Engineer: The target is a Knr4/Smi1-like domain-containing protein from Deinococcus ruber, possibly just one domain of it.

Its sequence is: MALGSPLLGLEVYNMTILDSLHHKMKILPVDTYDPSATMQPPAKPEQIEKPLEHFPNVPRDYLELIRLHNGMTFMYNIPGSILFIMRILSVEDAIDMMLDWHPYLIENMPNTFFFGQDGDEVYLYGTNNGKYGVYRVGIADGEWDGAEYIGKSLASILVEGEGWASY

The starting design, a 74-residue minibinder, is: MNLSEEEREEIRRIGKIDATKYIRAYVIPMSRRAFRQGDLELLEKVRRKALKFIAKNNLDPGLYEKFLKEAEAS

Folding the sequences together gives this model.
């Protein structure tokens, strides 16, 4: 729920997840390892509408993020340690992951949308034991038994710190 | 937000580790799939994509053979 005080009833209702990002969360280019990397441009309608028309359950907040930057990395770190990484994949890379690189993921875990990555683990929206939300699973295993619940949504994770902030 | 040079170097180091983990997680299961199916075209595709990824990310050029051997061992 987007909350504004009654005294601030003219608040802009178009605030993005990035406008309200948790103060400890950093935004980085999708490829943080390339010294020439810069933030990706917004995904254009033609990069979204036709390529994703065969994915009926594309998460709304994933779409909101790629419309700002078509791929970006979220990171929380302290000196000497990186404690949380979620690389939001571009539309093209998410499709390639699900249909070309790792087609067994959606075969084993139907009714899901894989949108992110951290090394050999991937992030997805799906329902496990009746609980819809964001999960993380090892790419090589790709089964619900190995999936970890992270939080109820990208907004809850990125804005409210679910799954990675010290509560 | 500005990252220190030390933080940038740590991210680069972790990035190579993560890329290595990723390509391992591609080569092993997809090579095993190719072996089980007798699918030489898939095996060659896995090899080409893995070698390209390894080169693009400046990873150890011996990684494909290492992971292929791991796929064969089980």
């Amino acid at each position: 729920m987007a909350l504004g005080s009654p005294l601030l009833g003219l608040e802009v209702y178009n605030m993005t997840i990035l406008d309200s990002l948790h103060h400890k969360m950093k935004i980085l280019p999708v490829d943080t390892y390339d010294p020439s990397a810069t933030m990706q441009p917004p995904a254009k309608p033609e990069q979204i509408e036709k390529p994703l028309e065969h994915f009926p359950n594309v998460p709304r907040d994933y779409l909101e993020l790629i419309r700002l930057h078509n791929g970006m990395t979220f990171m929380y770190n302290i000196p000497g340690s990186i404690l949380f990484i979620m690389r939001i994949l571009s539309v093209e890379d998410a499709i390639d992951m699900m249909l070309d690189w790792h087609p067994y993921l959606i075969e084993n875990m139907p009714n899901t949308f894989f949108f992110g990555q951290d090394g050999d683990e991937v992030y997805l929206y799906g329902t496990n034991n009746g609980k819809y939300g964001v999960y993380r699973v090892g790419i090589a295993d790709g089964e619900w038994d190995g999936a970890e619940y992270i939080g109820k949504s990208l907004a809850s994770i990125l804005v409210e710190g679910e799954g990675w902030a010290s509560y | 937000m500005n990252l220190s040079e030390e933080e940038r170097e740590e991210i680069r180091r972790i990035g190579k580790i993560d890329a290595t983990k990723y390509i391992r997680a591609y080569v092993i299961p997809m090579s095993r799939r190719a072996f089980r199916q007798g699918d030489l075209e898939l095996l060659e595709k896995v090899r080409r994509k893995a070698l390209k990824f390894i080169a693009k990310n400046n990873l150890d050029p011996g990684l494909y053979e290492k992971f292929l051997k791991e796929a064969e061992a089980s």

What is the site like?

Analyst: It combines a helical stretch of the target, including D100, W101, Y104 and E107, with nearby strands and loops, among them an acidic turn holding D118 and D120. The binder's first helix supplies most contacts, and its second reaches target D100 and W101. All structures and effects on binding here are a model's predictions, not measurements.

Engineer: Each trial changes the running best, beginning with the starting design. What does the binder swap K49->Y do?

Analyst: By the model, it makes binding much less likely. In the second helix, binder K49 forms a salt bridge with target D100 and leans on W101. Tyrosine keeps only the W101 contact, and binder Y22 loses touch with target W101 and H102. The bulky ring may disturb this aromatic cluster, so the lost bridge need not be the main cause.

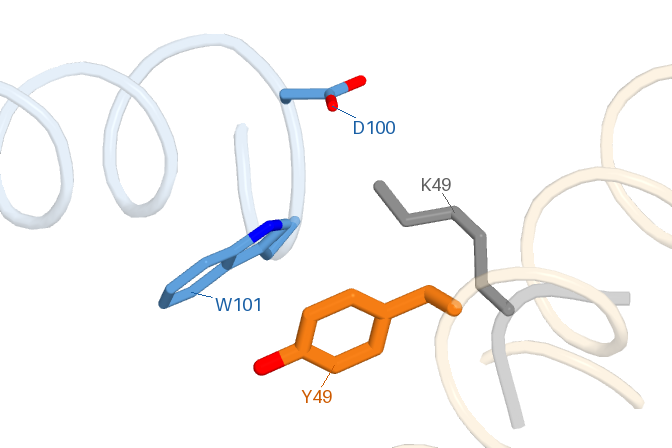
Binder swap K49->Y beside target D100 and W101, with the old side chain gray, the new one orange and target residues blue. Dashes in these pictures mark polar contacts in a single prediction; some don't hold up in repeat predictions, and the text doesn't count them.

Engineer: What about K21->Q, in the first helix?

Analyst: That design is less likely to bind, the model says. Binder K21 rests against target D120. Glutamine still reaches it and adds G119, but binder Y22 loses its packing with target H102. A positive charge probably suits this acidic turn, even without a salt bridge.

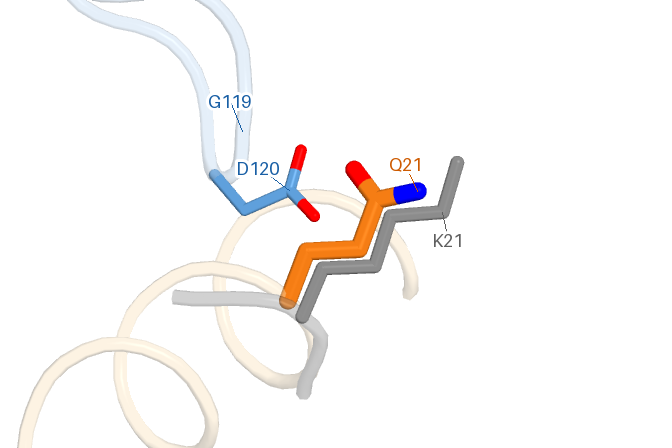
Binder swap K21->Q with target G119 and D120.

Engineer: The next trial pairs M1->V with I11->F. How does it fare?

Analyst: The predicted chance of binding drops. At the binder's tip, position 1 goes from grazing target I27 to grazing K26. In the first helix, position 11 trades target T32 for L28, Y33 and M75. That hydrophobic company looks suitable for phenylalanine, so the contacts don't explain the drop, and neither swap is tested alone.

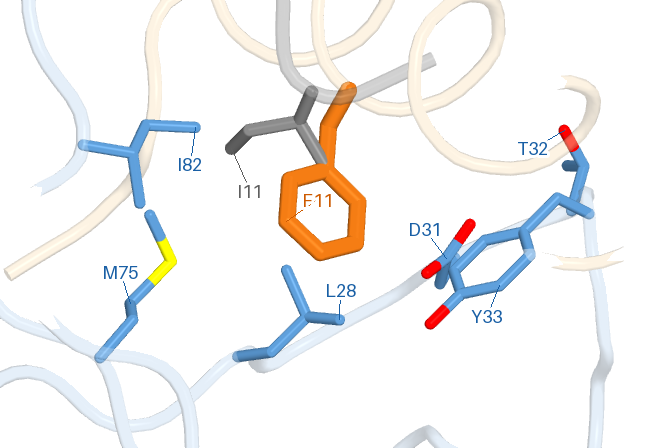
Binder swap I11->F among target L28, T32, Y33 and M75.

Engineer: And G15->V together with K45->Q?

Analyst: Binding is less likely in the model. Valine in the first helix turns glycine's faint contact with target Y33 into real packing. In the second helix, glutamine gives up the salt bridge from binder K45 to target D100. That loss may outweigh the packing, though the valine could itself be unwelcome.

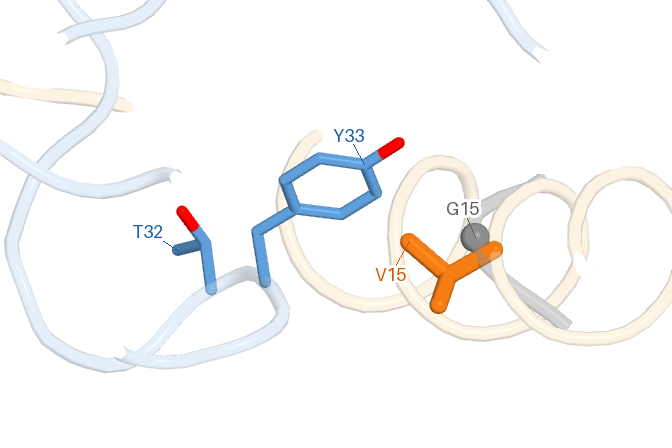
Binder swap G15->V near target T32 and Y33.

Engineer: What happens with G15->I and I23->L?

Analyst: The model finds this pair far less likely to bind. Binder I15 meets target D34 instead of Y33, putting a greasy group against a charge. Position 23, also in the first helix, loses its light touch on target W101. Both trials that enlarge G15 do poorly, which suggests limited room, but each includes another swap.

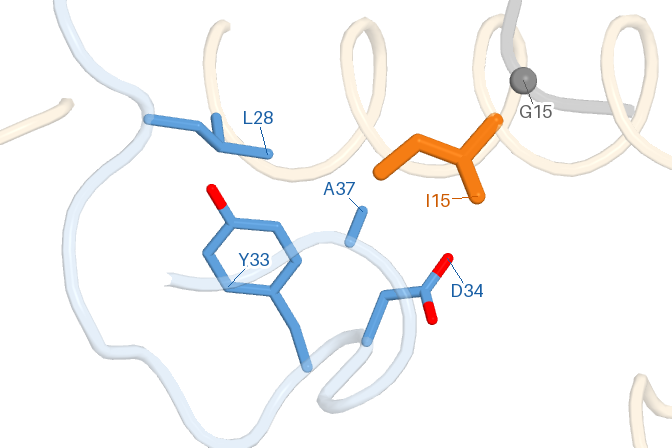
Binder swap G15->I near target Y33 and D34.

Engineer: How about R33->Y, late in the first helix?

Analyst: Its modelled likelihood of binding falls sharply. Binder R33 forms a salt bridge with target E107, whereas tyrosine finds no lasting partner and the binder sits differently. The charge pair may help hold this end of the helix in place.

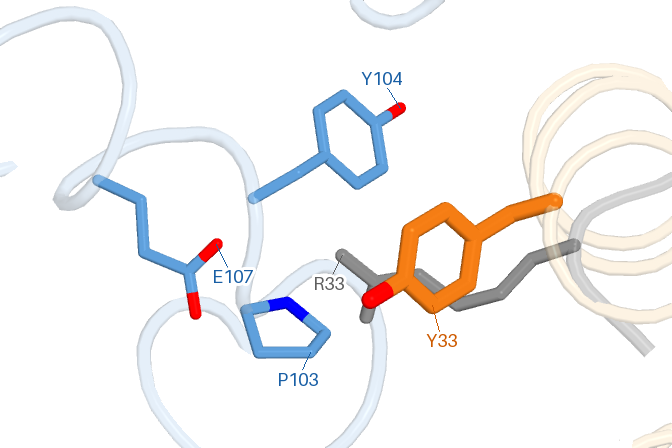
Binder swap R33->Y with target P103, Y104 and E107.

Engineer: What does A25->R give?

Analyst: A design much less likely to bind, by the model. Binder A25, midway along the first helix, nestles against target D120 and I139. With arginine, the model cannot place the binder reliably, so there are no new contacts to interpret. Despite the nearby acid, the space probably cannot take so long a side chain.

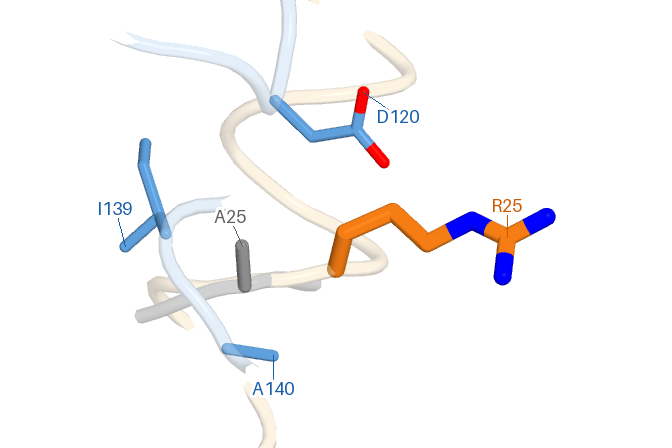
Binder swap A25->R with target D120, I139 and A140.

Engineer: Next come I11->V and K21->Y together. What is the result?

Analyst: Binding becomes less likely, as predicted by the model. Binder V11 keeps target T32 and adds P35 and M75, while Y21 stays against target D120 without a charge. Farther along, binder M30 loses target P103, and the bridge from binder R33 to target E107 breaks. Either swap could be responsible, though the result fits a preference for lysine at 21.

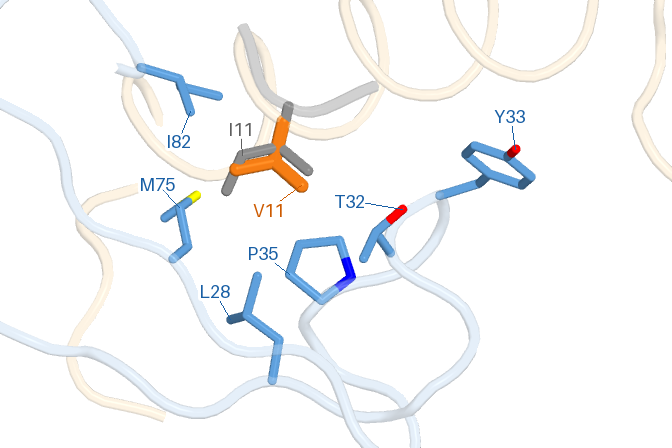
Binder swap I11->V among target T32, P35 and M75.

Engineer: And K21->E on its own?

Analyst: The model rates it less likely to bind. Glutamate still lies against target D120, now with a like charge, and binder Y22 again loses its packing with target H102. Neutral and acidic replacements both fall short, so the lysine's charge seems useful. The starting design remains the running best.

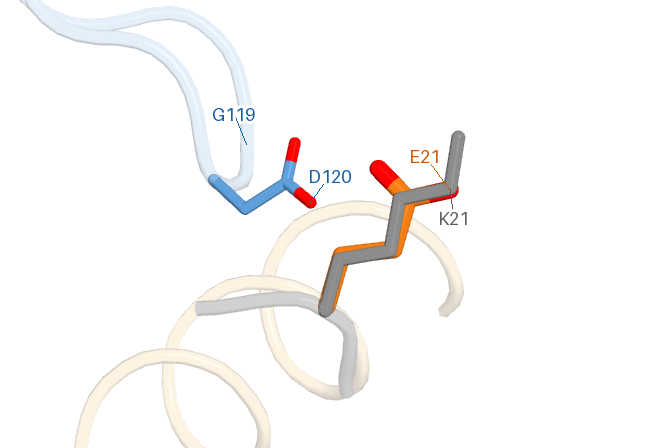
Binder swap K21->E with target G119 and D120.

Engineer: What about D18->K, one helical turn earlier?

Analyst: This one is more likely to bind, by the model, and becomes the running best. Binder D18 touches target G119 but sits close to the like-charged D118. Lysine forms a salt bridge with D118, keeps G119 and reaches I85. Elsewhere, binder R8 gains a bridge to target D31, and binder L3 meets target P29. Turning repulsion into attraction is the likeliest explanation.

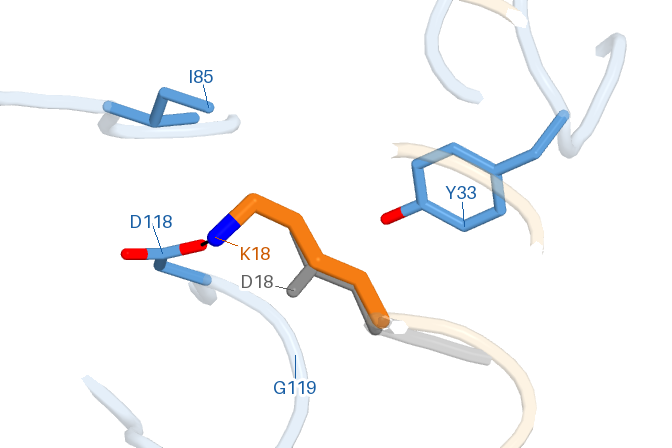
Binder swap D18->K with target I85, D118 and G119.

Engineer: With K18 carried forward, what does I14->P do?

Analyst: It leaves the design far less likely to bind in the prediction. Binder I14 makes a hydrophobic contact with target I82, and with proline no dependable arrangement emerges. Proline lacks the backbone hydrogen a helix needs, so it may distort the first helix as well as removing that contact.

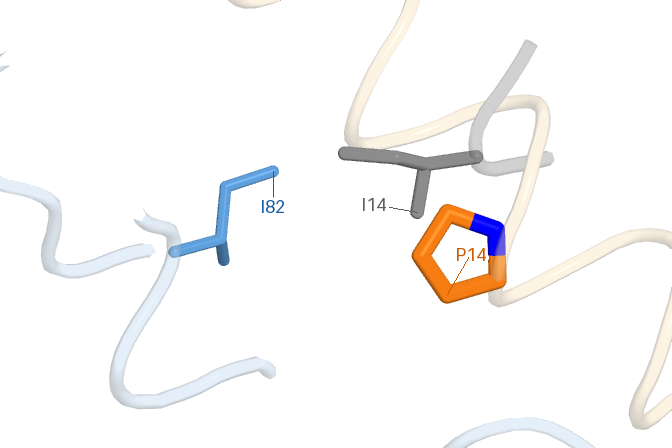
Binder swap I14->P beside target I82.

Engineer: How does R8->V compare?

Analyst: By the model, it is about as likely to bind, and the running best stays. Binder R8, early in the first helix, has its salt bridge with target D31, while valine makes no consistent contact. That bridge appears dispensable, perhaps because it lies at the interface's edge.

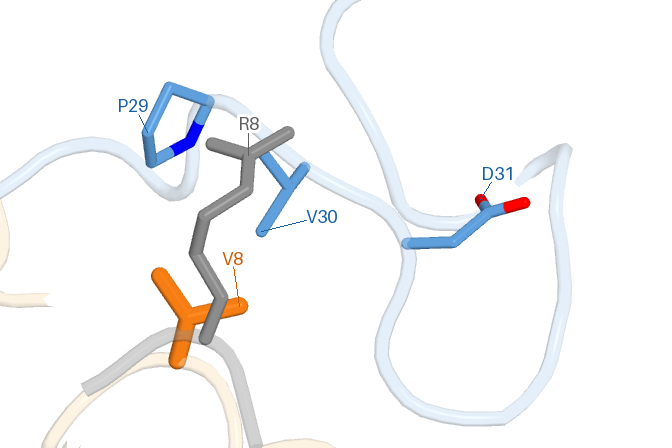
Binder swap R8->V near target P29, V30 and D31.

Engineer: And R8->E combined with K18->D?

Analyst: The model makes binding much less likely. Binder E8 loses contact with target D31. Binder D18 gives up target I85 and the bridge to D118, facing that acid with a like charge again. The earlier single swaps point toward position 18, although glutamate near target D31 may add its own penalty.

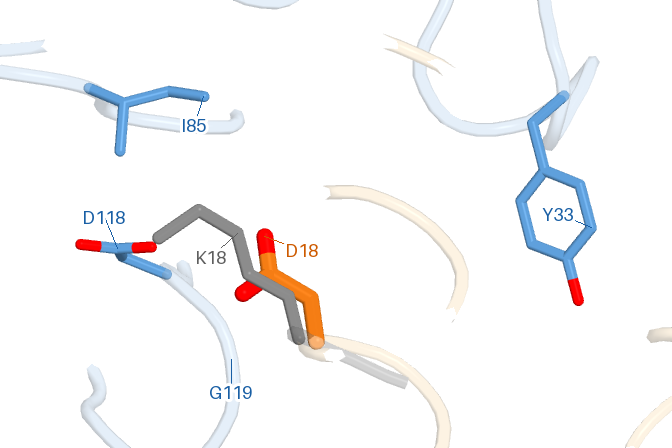
Binder swap K18->D with target I85, D118 and G119.

Engineer: What comes of L3->F with P29->V?

Analyst: The pair is predicted to be more likely to bind, and both swaps join the running best. In the binder's opening loop, phenylalanine keeps leucine's contact with target P29 and adds K26 and M75. In the first helix, valine keeps proline's contact with target A140 and adds Y104. Binder E7 also gains a hydrogen bond to target N77, and binder F53 meets target W101. Broader hydrophobic packing and a more regular helix are both plausible reasons, but the credit cannot be divided.

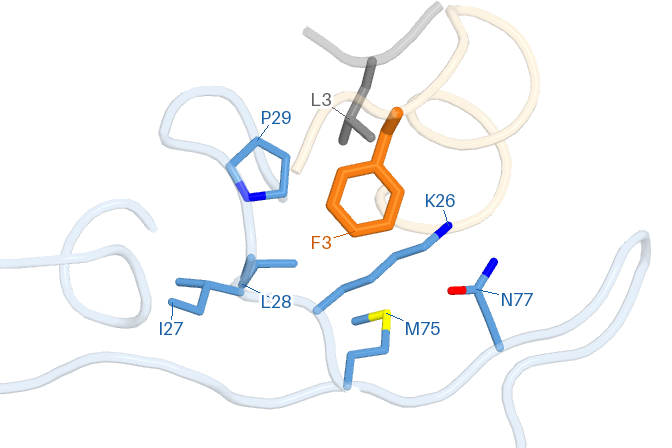
Binder swap L3->F with target K26, P29 and M75.

Engineer: On that design, what do E10->N and Y26->F do?

Analyst: The modelled chance of binding is essentially unchanged, so neither is kept. Both lie in the first helix, where position 10 stays clear of the target either way. Binder F26 meets target W101 and H102 just as tyrosine does, suggesting that the ring matters more than the hydroxyl. The hydrogen bond from binder E7 to target N77 disappears at no evident cost.

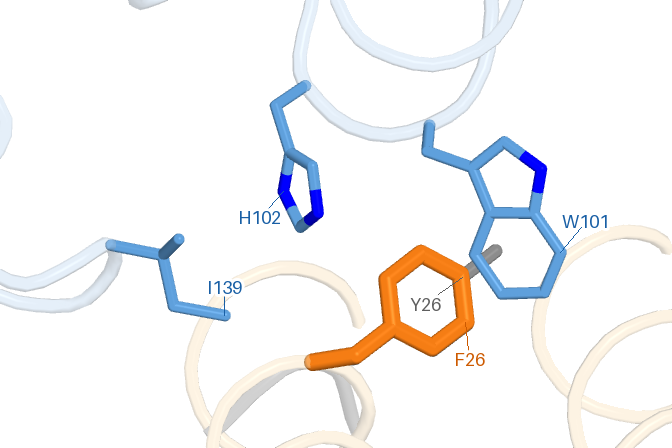
Binder swap Y26->F with target W101, H102 and I139.

Engineer: And I11->L with K49->N?

Analyst: Binding is neither more nor less likely, by the model, and the running best stands. Like isoleucine, binder L11 touches target L28 and M75. It adds T32 and exchanges packing against Y33 for a hydrogen bond between the backbones. Binder N49 keeps target W101 but loses the bridge to D100. Unless leucine compensates, that bridge is expendable, which supports bulk as tyrosine's problem at 49.

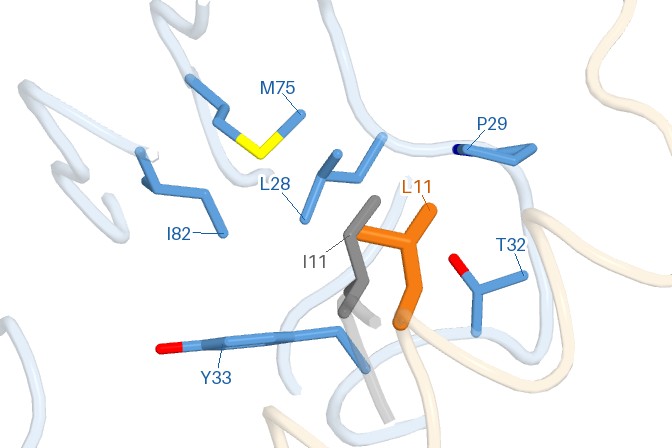
Binder swap I11->L among target L28, T32, Y33 and M75.

Engineer: Which design is best overall?

Analyst: The one carrying D18->K, L3->F and P29->V. The model places it confidently and finds it far more likely to bind than the starting design.

Its sequence is: MNFSEEEREEIRRIGKIKATKYIRAYVIVMSRRAFRQGDLELLEKVRRKALKFIAKNNLDPGLYEKFLKEAEAS

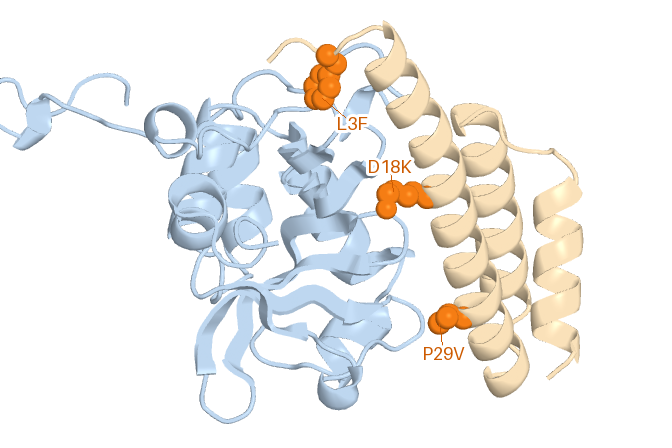
The whole final complex, with the target pale blue, the binder pale orange and side chains that differ from the start as orange spheres.

Engineer: So what does this target want from a binder?

Analyst: The predictions favor a helix that presents positive charges to the target's acids: binder K18 at D118, K21 beside D120 and R33 at E107. Binder K45 at target D100 may help too, while the bridges from binder R8 and K49 look less important.

Among those charges, the favored design offers hydrophobic surface. Binder Y22 and a ring at 26 meet target W101 and H102, binder I11 and I14 cover target M75 and I82, and binder V29 and M30 meet target Y104. Binder F3, favored together with V29, extends the contact to target K26 and P29.

The predictions argue for keeping binder position 25 small, and perhaps 15 as well. They argue against acids at 18 or 21, tyrosine at 33 or 49, and proline at 14, within the helix that carries the interface.